The target is HspQ, a small heat shock protein from Pseudomonadota. The site considered here combines strand residues, a loop and a short helix, and it mixes aromatic side chains with charged ones. The binder is a nanobody of 124 residues.

Target sequence: MLAPAPTASFRLGQIVRHKEHGYRGVVYDVDPAYQGSDAWLERNVGEAAPTRAAPWYYVIVDEEDAETYVPEQHLEADDSGEPVWHPELDELFHELRDGVYVPRQLAN

Starting nanobody: QVQLVESGGGLVQAGGSLRLSCAASRRLFSMSNRAWFRQAPGKEREFVAKIENKDGSTTYGDSVKGRFTISRDKGKNTVYLQMDSLKPEDTAVYYCAAGLEPDVGVSEDSFQYWGQGTQVTVSS

A model of the two together, with the target as the first chain:
């Protein structure tokens, strides 16, 4: 019997907030489980199995020319309705609609 | 999945030059810090060069300083390593790496993503 696949809580274009650091951002991609190096995970997170198996999100950070790679348990939805500013935002998304950024066409 | 793909490796005579390229998938935009590492047989992976996203600043390992140059083309999401005055000691598999943190060090655990490597062989 196969274990159920993890279900991502956040979708492309969703505005999220980091629970600890407080920054806001927009999800632009997701991995169903951690896909980076083991050395990075051990140094920066320290926890192995539960964090590794949960979804990890690629987030462009509001008001910074930066992105982060963040496990699901560190994020929460940001329902403020306020837009995000990021230099790459317009390349990734068309517009903000009903609190969610609309992704550009996936197939070119 | 983020993909980093190295190219440009090969066999070259000592004193020669090679240019390595590292293309990244669209998922990893020009916002990442990028680096080159190398590993010779039986040795630990060694830092070669990095280029930082924020200001384009570069850092080099002592053994390559003055001979190697890292650069990038943000439009193509590609990083280059120009290797001049090559020595047999430069023989190694060269790996490109990417880190999404604003500050990255020079150790391999500062980088989340790695290519599969390209072989550089410098003959006498």
């Amino acid at each position: 019997m196969l274990a159920p696949a993890p279900t991502a809580s956040f979708r492309l274009g969703q505005i999220v907030r980091h629970k600890e650091h407080g920054y806001r951002g927009v999800v632009y991609d997701v991995d169903p489980a951690y896909q980076g190096s083991d050395a990075w995970l051990e140094r920066n997170v320290g926890e192995a199995a539960p964090t590794r198996a949960a979804p990890w999100y690629y987030v462009i950070v509001d008001e910074e020319d930066a992105e982060t790679y963040v496990p699901e348990q560190h994020l929460e939805a940001d329902d403020s309705g306020e837009p995000v500013w990021h230099p790459e935002l317009d390349e990734l998304f068309h517009e903000l609609r009903d609190g969610v950024y609309v992704p550009r066409q996936l197939a070119n | 999945q983020v993909q980093l793909v190295e190219s440009g490796g090969g066999l070259v005579q000592a004193g020669g030059s090679l240019r390595l390229s590292c293309a990244a998938s669209r998922r990893l935009f020009s916002m990442s810090n990028r680096a080159w590492f190398r590993q010779a047989p039986g040795k630990e992976r060694e830092f070669v060069a990095k280029i930082e996203n924020k200001d384009g600043s570069t850092t080099y390992g002592d053994s390559v300083k003055g001979r190697f140059t890292i650069s990038r083309d943000k439009g193509k999401n590609t990083v280059y390593l120009q290797m001049d005055s090559l020595k047999p000691e430069d023989t190694a598999v060269y790996y490109c790496a990417a880190g999404l943190e604003p500050d990255v060090g020079v150790s391999e655990d500062s980088f989340q993503y790695w290519g599969q490597g390209t072989q550089v062989t410098v003959s006498s």

Each chain is numbered sequentially, without an antibody numbering scheme, and mutations always refer to the binder. All structures and effects on binding are a prediction model's estimates, and none has been measured. The starting design has no reliably predicted pose.

The first trial, Ser110Glu/Gln112Leu in CDR3, is far more likely to bind, by the model, and becomes the running best. A defined pose emerges, in which Glu110 forms a salt bridge with the target's Arg43. Leu112 rests against the target's Tyr34, Gly36, Trp40 and Tyr69, and its backbone hydrogen-bonds to that of target Ser37. Both suit their surroundings, an acid beside a base and a hydrocarbon among rings, though their contributions cannot be separated.

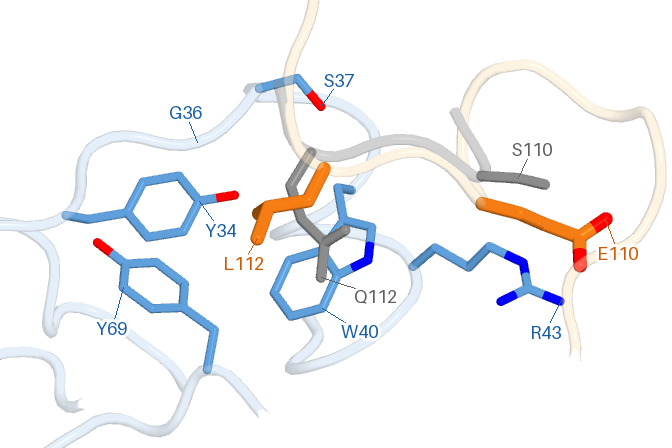
Gln112Leu and Ser110Glu, with old side chains gray, new ones orange and target residues, including Trp40, Arg43 and Tyr69, blue. In every panel, a dashed line is a polar contact in that particular model; the text counts only contacts that most of the models share.

Arg27Lys/Glu101Ile/Phe111Asn lowers the predicted likelihood of binding. Lys27, in CDR1, gains a salt bridge to target Glu91, position 101 stays marginal, and Asn111 keeps the backbone hydrogen bond to target Ser37. Binder Met31 loses target Glu88, but the contacts do not clearly explain the decline.

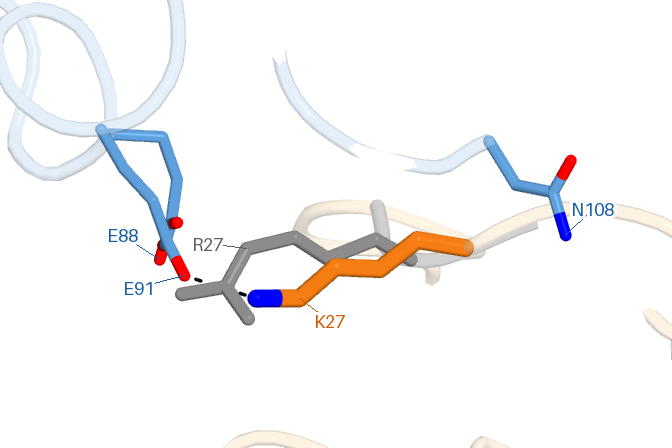
Arg27Lys, shown with the target's Glu88, Glu91 and Asn108.

With Glu101Gln/Phe111Asp/Leu112Met, the model finds binding far less likely and offers no dependable pose. Flexible methionine may fit the target's aromatic cluster less well than leucine, or the new charge at 111 may be unwelcome.

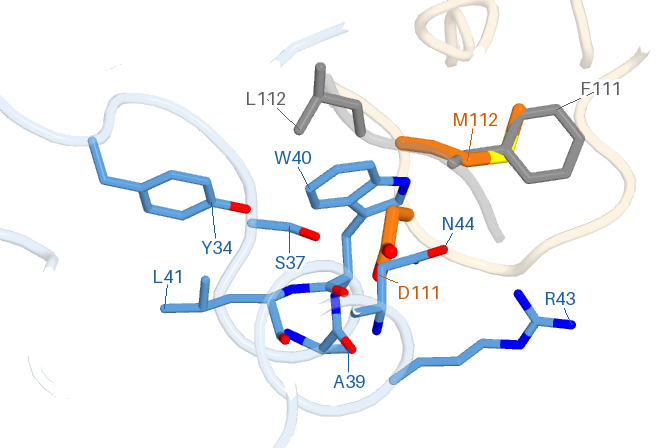
Leu112Met and Phe111Asp laid onto the earlier design's pose, near target Tyr34, Ser37 and Trp40.

Phe29Tyr/Tyr113Thr leaves the predicted chance of binding about the same. Threonine gives up the packing of Tyr113 on the target's Gln35, Gly36 and Tyr58, along with its hydrogen bond to Tyr58. The pose shifts, and the formerly peripheral residue 29 meets target Glu88 and Glu91, perhaps in compensation. The running best is unchanged.

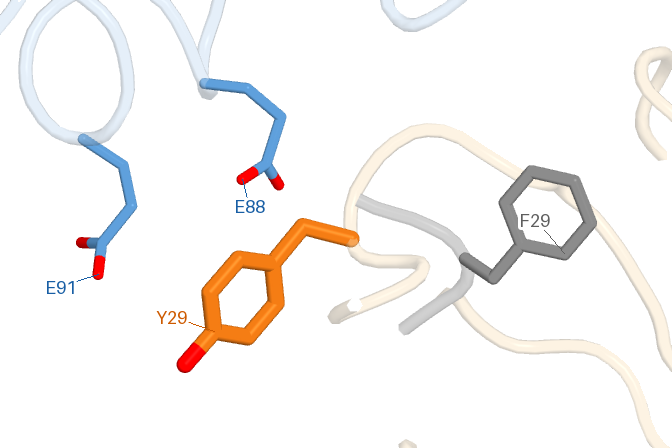
Phe29Tyr beside target Glu88 and Glu91, with the old binder laid onto the new pose.

Leu28Thr/Asp109Ser/Tyr113Phe is more likely to bind, by the model, and is carried forward. Phe113 lacks the hydrogen bond to target Tyr58, but keeps the tyrosine's packing and adds target Tyr69. Thr28 settles against target Tyr28, while Ser109 stays on the target's Ala39 and Arg43 without the former salt bridge. Binder Leu100 also reaches target Tyr69, and the backbone of binder Gln1 bonds to target Asp31. Broader packing may outweigh the polar bonds given up.

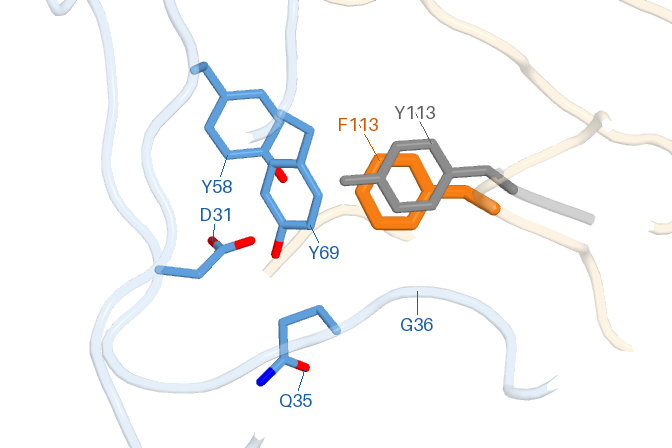
Tyr113Phe among the target's Asp31, Gln35, Gly36, Tyr58 and Tyr69.

Arg27Lys/Thr28Arg/Leu112Asp makes predicted binding far less likely, and no trustworthy pose remains. Aspartate is the natural suspect, since a carboxylate would be costly to bury among the rings that surrounded Leu112. Arg28 could also disturb the contact with target Tyr28.

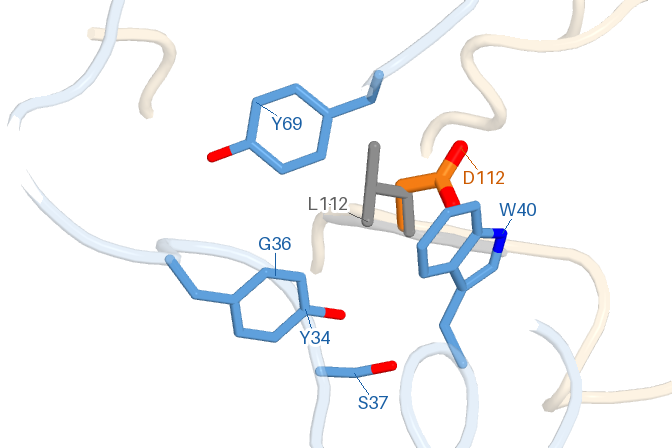
Leu112Asp laid onto the earlier design's pose, with target Tyr34, Trp40 and Tyr69.

For Arg26Ile/Lys54Leu/Leu100Ala, the modelled likelihood of binding falls steeply. Ile26 cannot make the salt bridge from Arg26 to target Asp29. Ala100 only grazes target Trp40, whereas leucine covered the target's Tyr58, Glu67 and Tyr69. CDR1 loses other packing too, and a new contact between Leu54 in CDR2 and target Asp65 evidently does not make up the deficit.

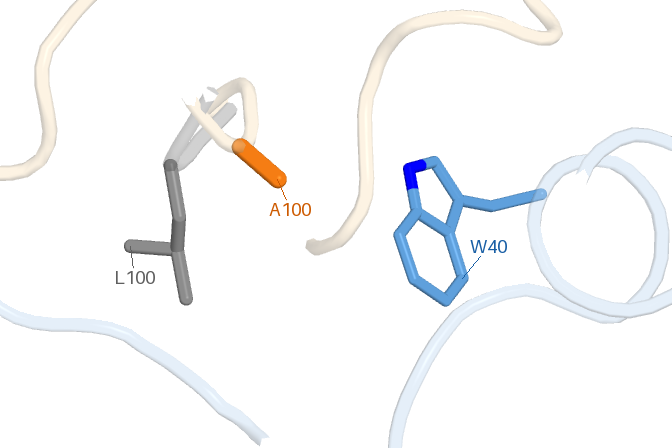
Leu100Ala near target Trp40, with the old binder laid onto the new pose.

Arg26Ile/Leu100Arg/Leu112Thr is far less likely to bind, by the model. The pose moves, the bridge to target Asp29 is again absent, and Arg100 makes little contact. Thr112 keeps the backbone bond to target Ser37 and both touches and hydrogen-bonds to target Trp40, but loses the rest of leucine's packing. Polar side chains seem poor substitutes on this aromatic surface.

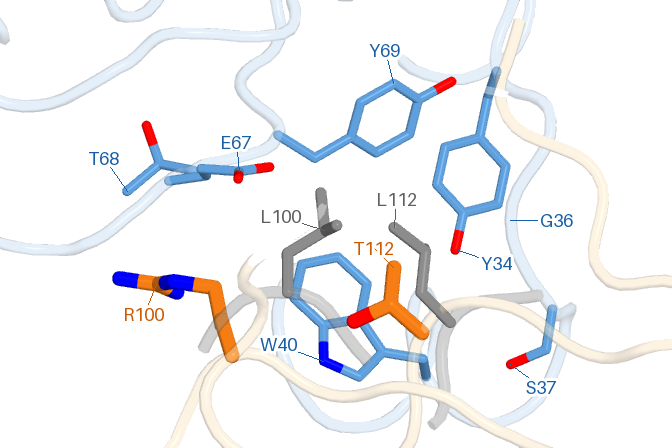
Leu112Thr and Leu100Arg, with target Ser37, Trp40, Glu67 and Tyr69.

The model rates Met31Phe/Leu100Phe/Phe111Tyr more likely to bind, making it the running best. Phe100 retains the target's Tyr58, Glu67 and Tyr69 and extends to Thr68, plausibly because a flat ring covers more of the strand surface. Tyr111 preserves the backbone bond to target Ser37. Phe31 surrenders methionine's packing on the target's Tyr28, Ile60, Glu67 and Glu88, while binder Phe29 replaces Thr28 against target Tyr28.

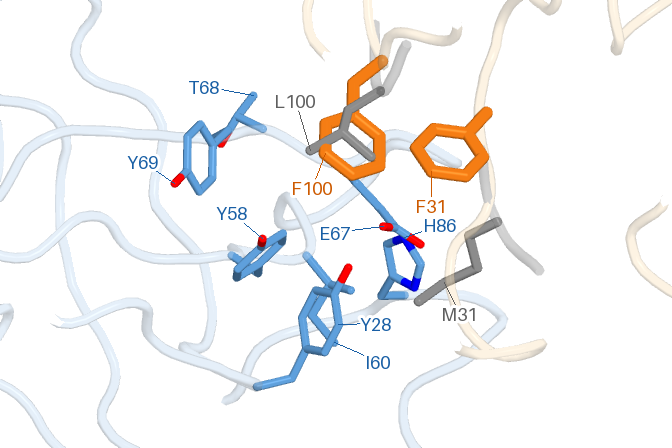
Leu100Phe and Met31Phe, with target Tyr28, Tyr58, Glu67, Thr68 and Tyr69.

Glu101Leu/Ser109Trp/Leu112Ile sharply reduces the predicted chance of binding. Ile112, branched closer to the backbone than leucine, holds the target's Trp40 and Tyr69 but misses Tyr34. Trp109 finds only the partners serine had, and Leu101 touches target Ala66. The pose shifts, and despite new CDR1 contacts, the backbone bonds from binder Gln1 and Val2 to target Asp31 and Tyr58 disappear.

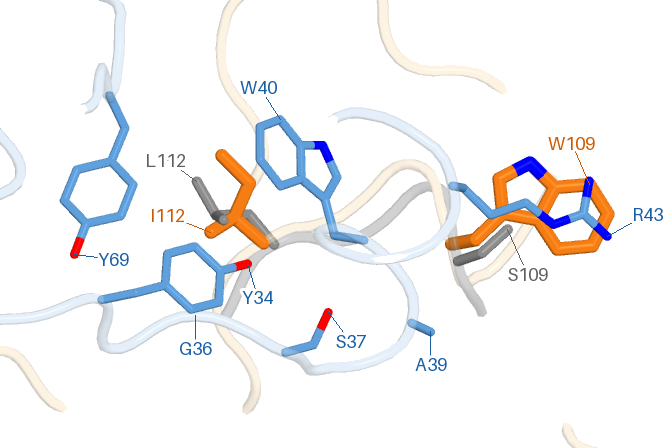
Leu112Ile and Ser109Trp, with target Tyr34, Ala39, Trp40, Arg43 and Tyr69.

Glu52Ser/Glu101Arg/Ser109Asp is less likely to bind, by the model. Asp109 restores the salt bridge to target Arg43, residue 52 remains off the interface, and Arg101 merely brushes target Glu67 and Thr68. Binder Val2 loses its backbone bond. The cause is unclear, but an added salt bridge does not guarantee a better prediction.

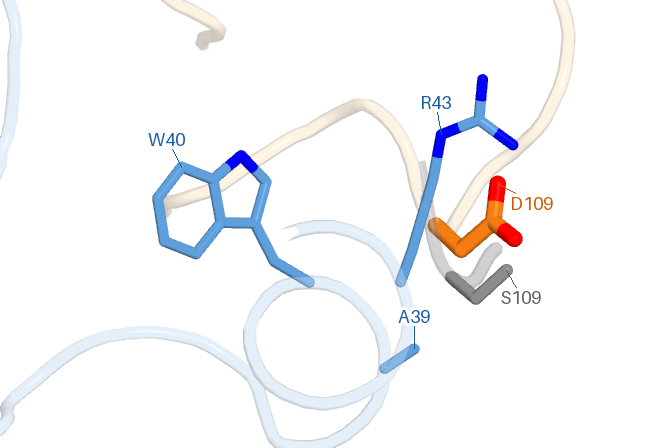
Ser109Asp beside the target's Ala39, Trp40 and Arg43.

Under Phe100Leu/Glu101Ser, predicted binding becomes less likely. Leu100 keeps only target Glu67, losing the ring's contacts with the target's Tyr58, Thr68 and Tyr69. Since Glu101 had only fleeting contacts to lose, the result points to the ring at 100, without isolating it.

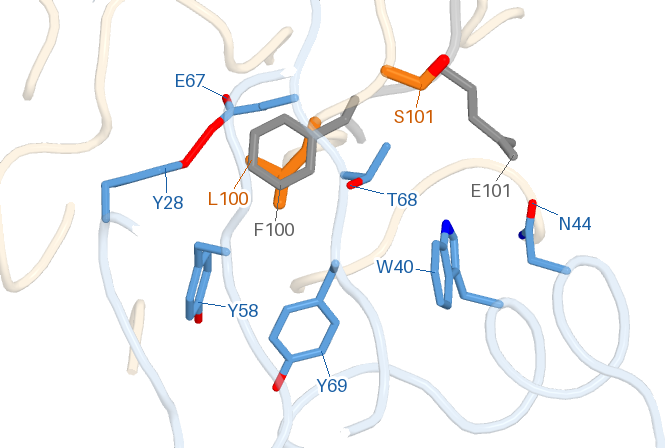
Phe100Leu and Glu101Ser, with target Trp40, Tyr58, Glu67, Thr68 and Tyr69.

Ser30Ile/Phe100Leu/Phe113Tyr comes out far less likely to bind in the model. Tyr113 hydrogen-bonds to target Asp31 and Tyr58 but leaves Tyr69, while binder Gln1 and Val2 lose their bonds to those same partners, suggesting competition from the hydroxyl. Leu100 packs only on target Tyr69, and Ile30 lacks the backbone bond that Ser30 made to target Glu67.

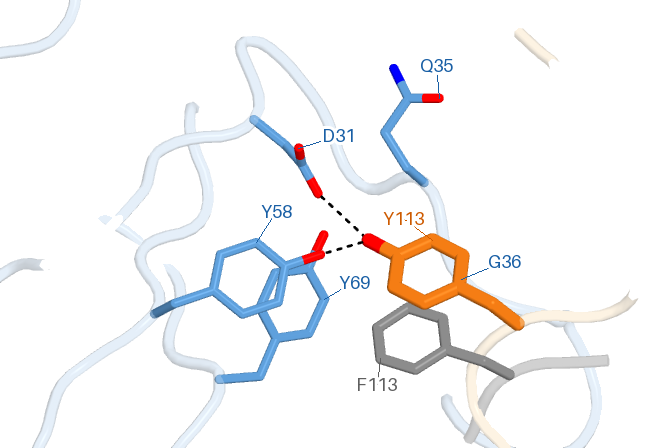
Phe113Tyr, with the target's Asp31, Gln35, Gly36, Tyr58 and Tyr69.

Ser30Thr/Leu112Val is less likely to bind, by the model. The shorter valine keeps the target's Ser37, Trp40 and Tyr69 but, like isoleucine, misses Tyr34. The backbone bonds from binder residues 30 and 2 also vanish as CDR1 repacks, so even these conservative changes disturb several contacts.

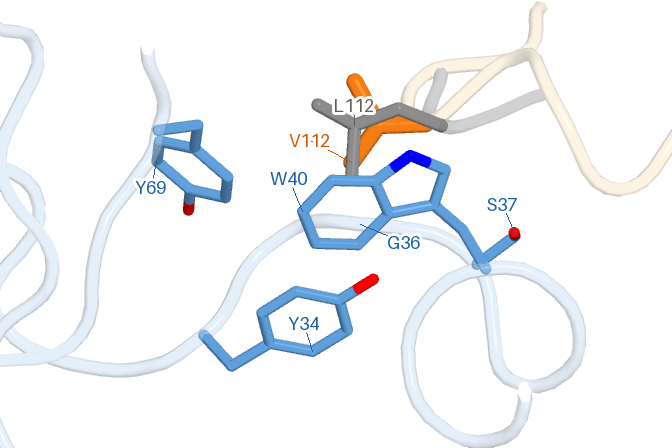
Leu112Val, with target Tyr34, Gly36, Ser37, Trp40 and Tyr69.

Arg26His/Ser30Leu/Ser109Tyr brings a large drop in the modelled likelihood of binding. Histidine, shorter than arginine and mostly neutral, does not sustain the bridge to target Asp29. Leu30 leaves target Glu67, and Tyr109 finds no new partner. The pose shifts and the binder's N-terminal hydrogen bonds are lost.

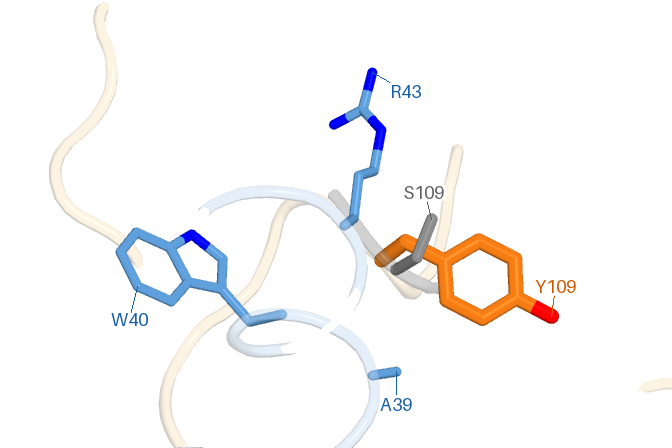
Ser109Tyr near the target's Ala39, Trp40 and Arg43.

By the model, Thr28Phe/Glu110Phe is about as likely to bind as the running best, which stays in place. Residue 28 remains peripheral. Phe110 loses the salt bridge but still lies against target Arg43, which gains a hydrogen bond from the backbone of binder Ser109. That bridge appears replaceable in this setting, as does the bond from binder Val2, which is also lost.

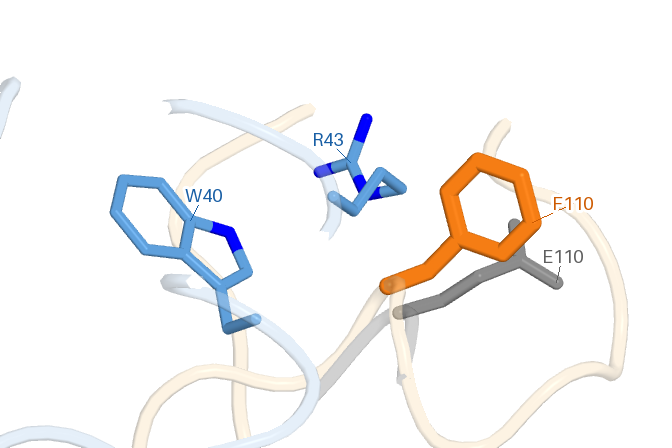
Glu110Phe beside target Trp40 and Arg43.

Thr28Trp/Phe29Lys/Ser30Gln makes no appreciable difference to predicted binding and is not kept. Lys29 gives up packing on target Tyr28 and Tyr58, Gln30 loses the backbone bond to target Glu67, and Trp28 only skims the surface. Binder Arg26 adds packing on target Asp29, which may partly compensate.

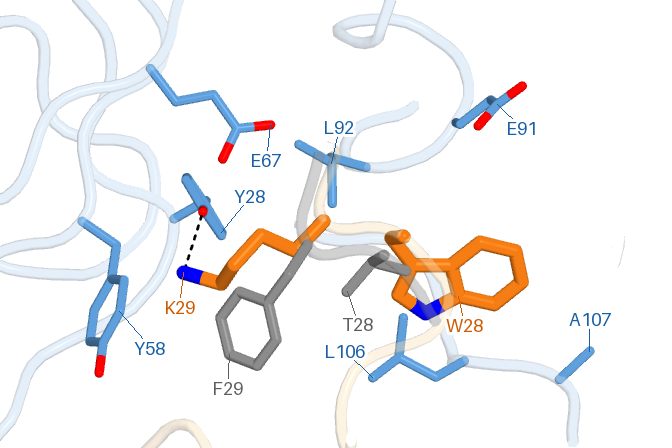
Phe29Lys and Thr28Trp, with target Tyr28, Tyr58, Glu67 and Glu91.

The best design overall comes from the ninth trial and carries Leu28Thr/Met31Phe/Leu100Phe/Asp109Ser/Ser110Glu/Phe111Tyr/Gln112Leu/Tyr113Phe. By the model, it is far more likely to bind than the start, and its interface is confidently predicted.

Final nanobody: QVQLVESGGGLVQAGGSLRLSCAASRRTFSFSNRAWFRQAPGKEREFVAKIENKDGSTTYGDSVKGRFTISRDKGKNTVYLQMDSLKPEDTAVYYCAAGFEPDVGVSESEYLFWGQGTQVTVSS

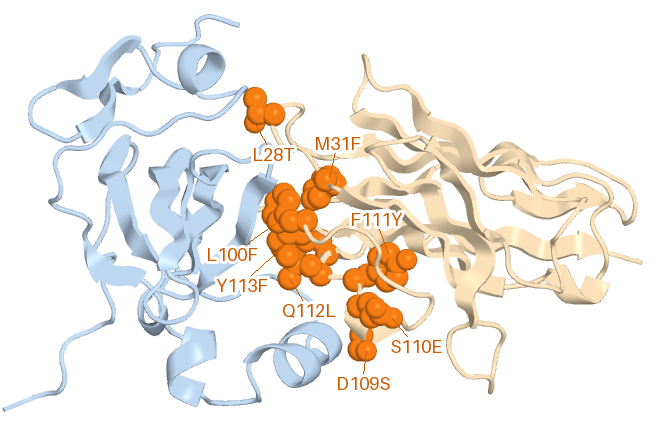
The whole final complex, with the target pale blue, the binder pale orange and side chains that differ from the start as orange spheres.

The predictions favor a hydrophobic CDR3 spread over HspQ's aromatic residues, although no mutation was tested alone. Binder position 112 suits leucine, packed against the target's Tyr34, Trp40 and Tyr69, and every variant replacing it fares worse. The backbones of binder residues 111 and 112 bond to target Ser37. Phenylalanine is preferred at 100, across the target's Tyr58, Glu67, Thr68 and Tyr69, and at 113, against its Gln35, Gly36, Tyr58 and Tyr69. A shifted pose can, however, tolerate threonine at 113.

Around this core, the predictions favor arginine at binder position 26, paired with target Asp29, and an N-terminus lying against target Asp31 and Tyr58. Beside target Arg43, a small serine suffices at 109, and either glutamate or phenylalanine serves at 110. Binder positions 28 to 30 are more forgiving, though changes at 30 cost a backbone bond. The changes to avoid are charged, polar or β-branched residues at 112, small or charged ones at 100, loss of Arg26 and probably bulky rings at 109, along with new polar bonds that come at the expense of the central packing.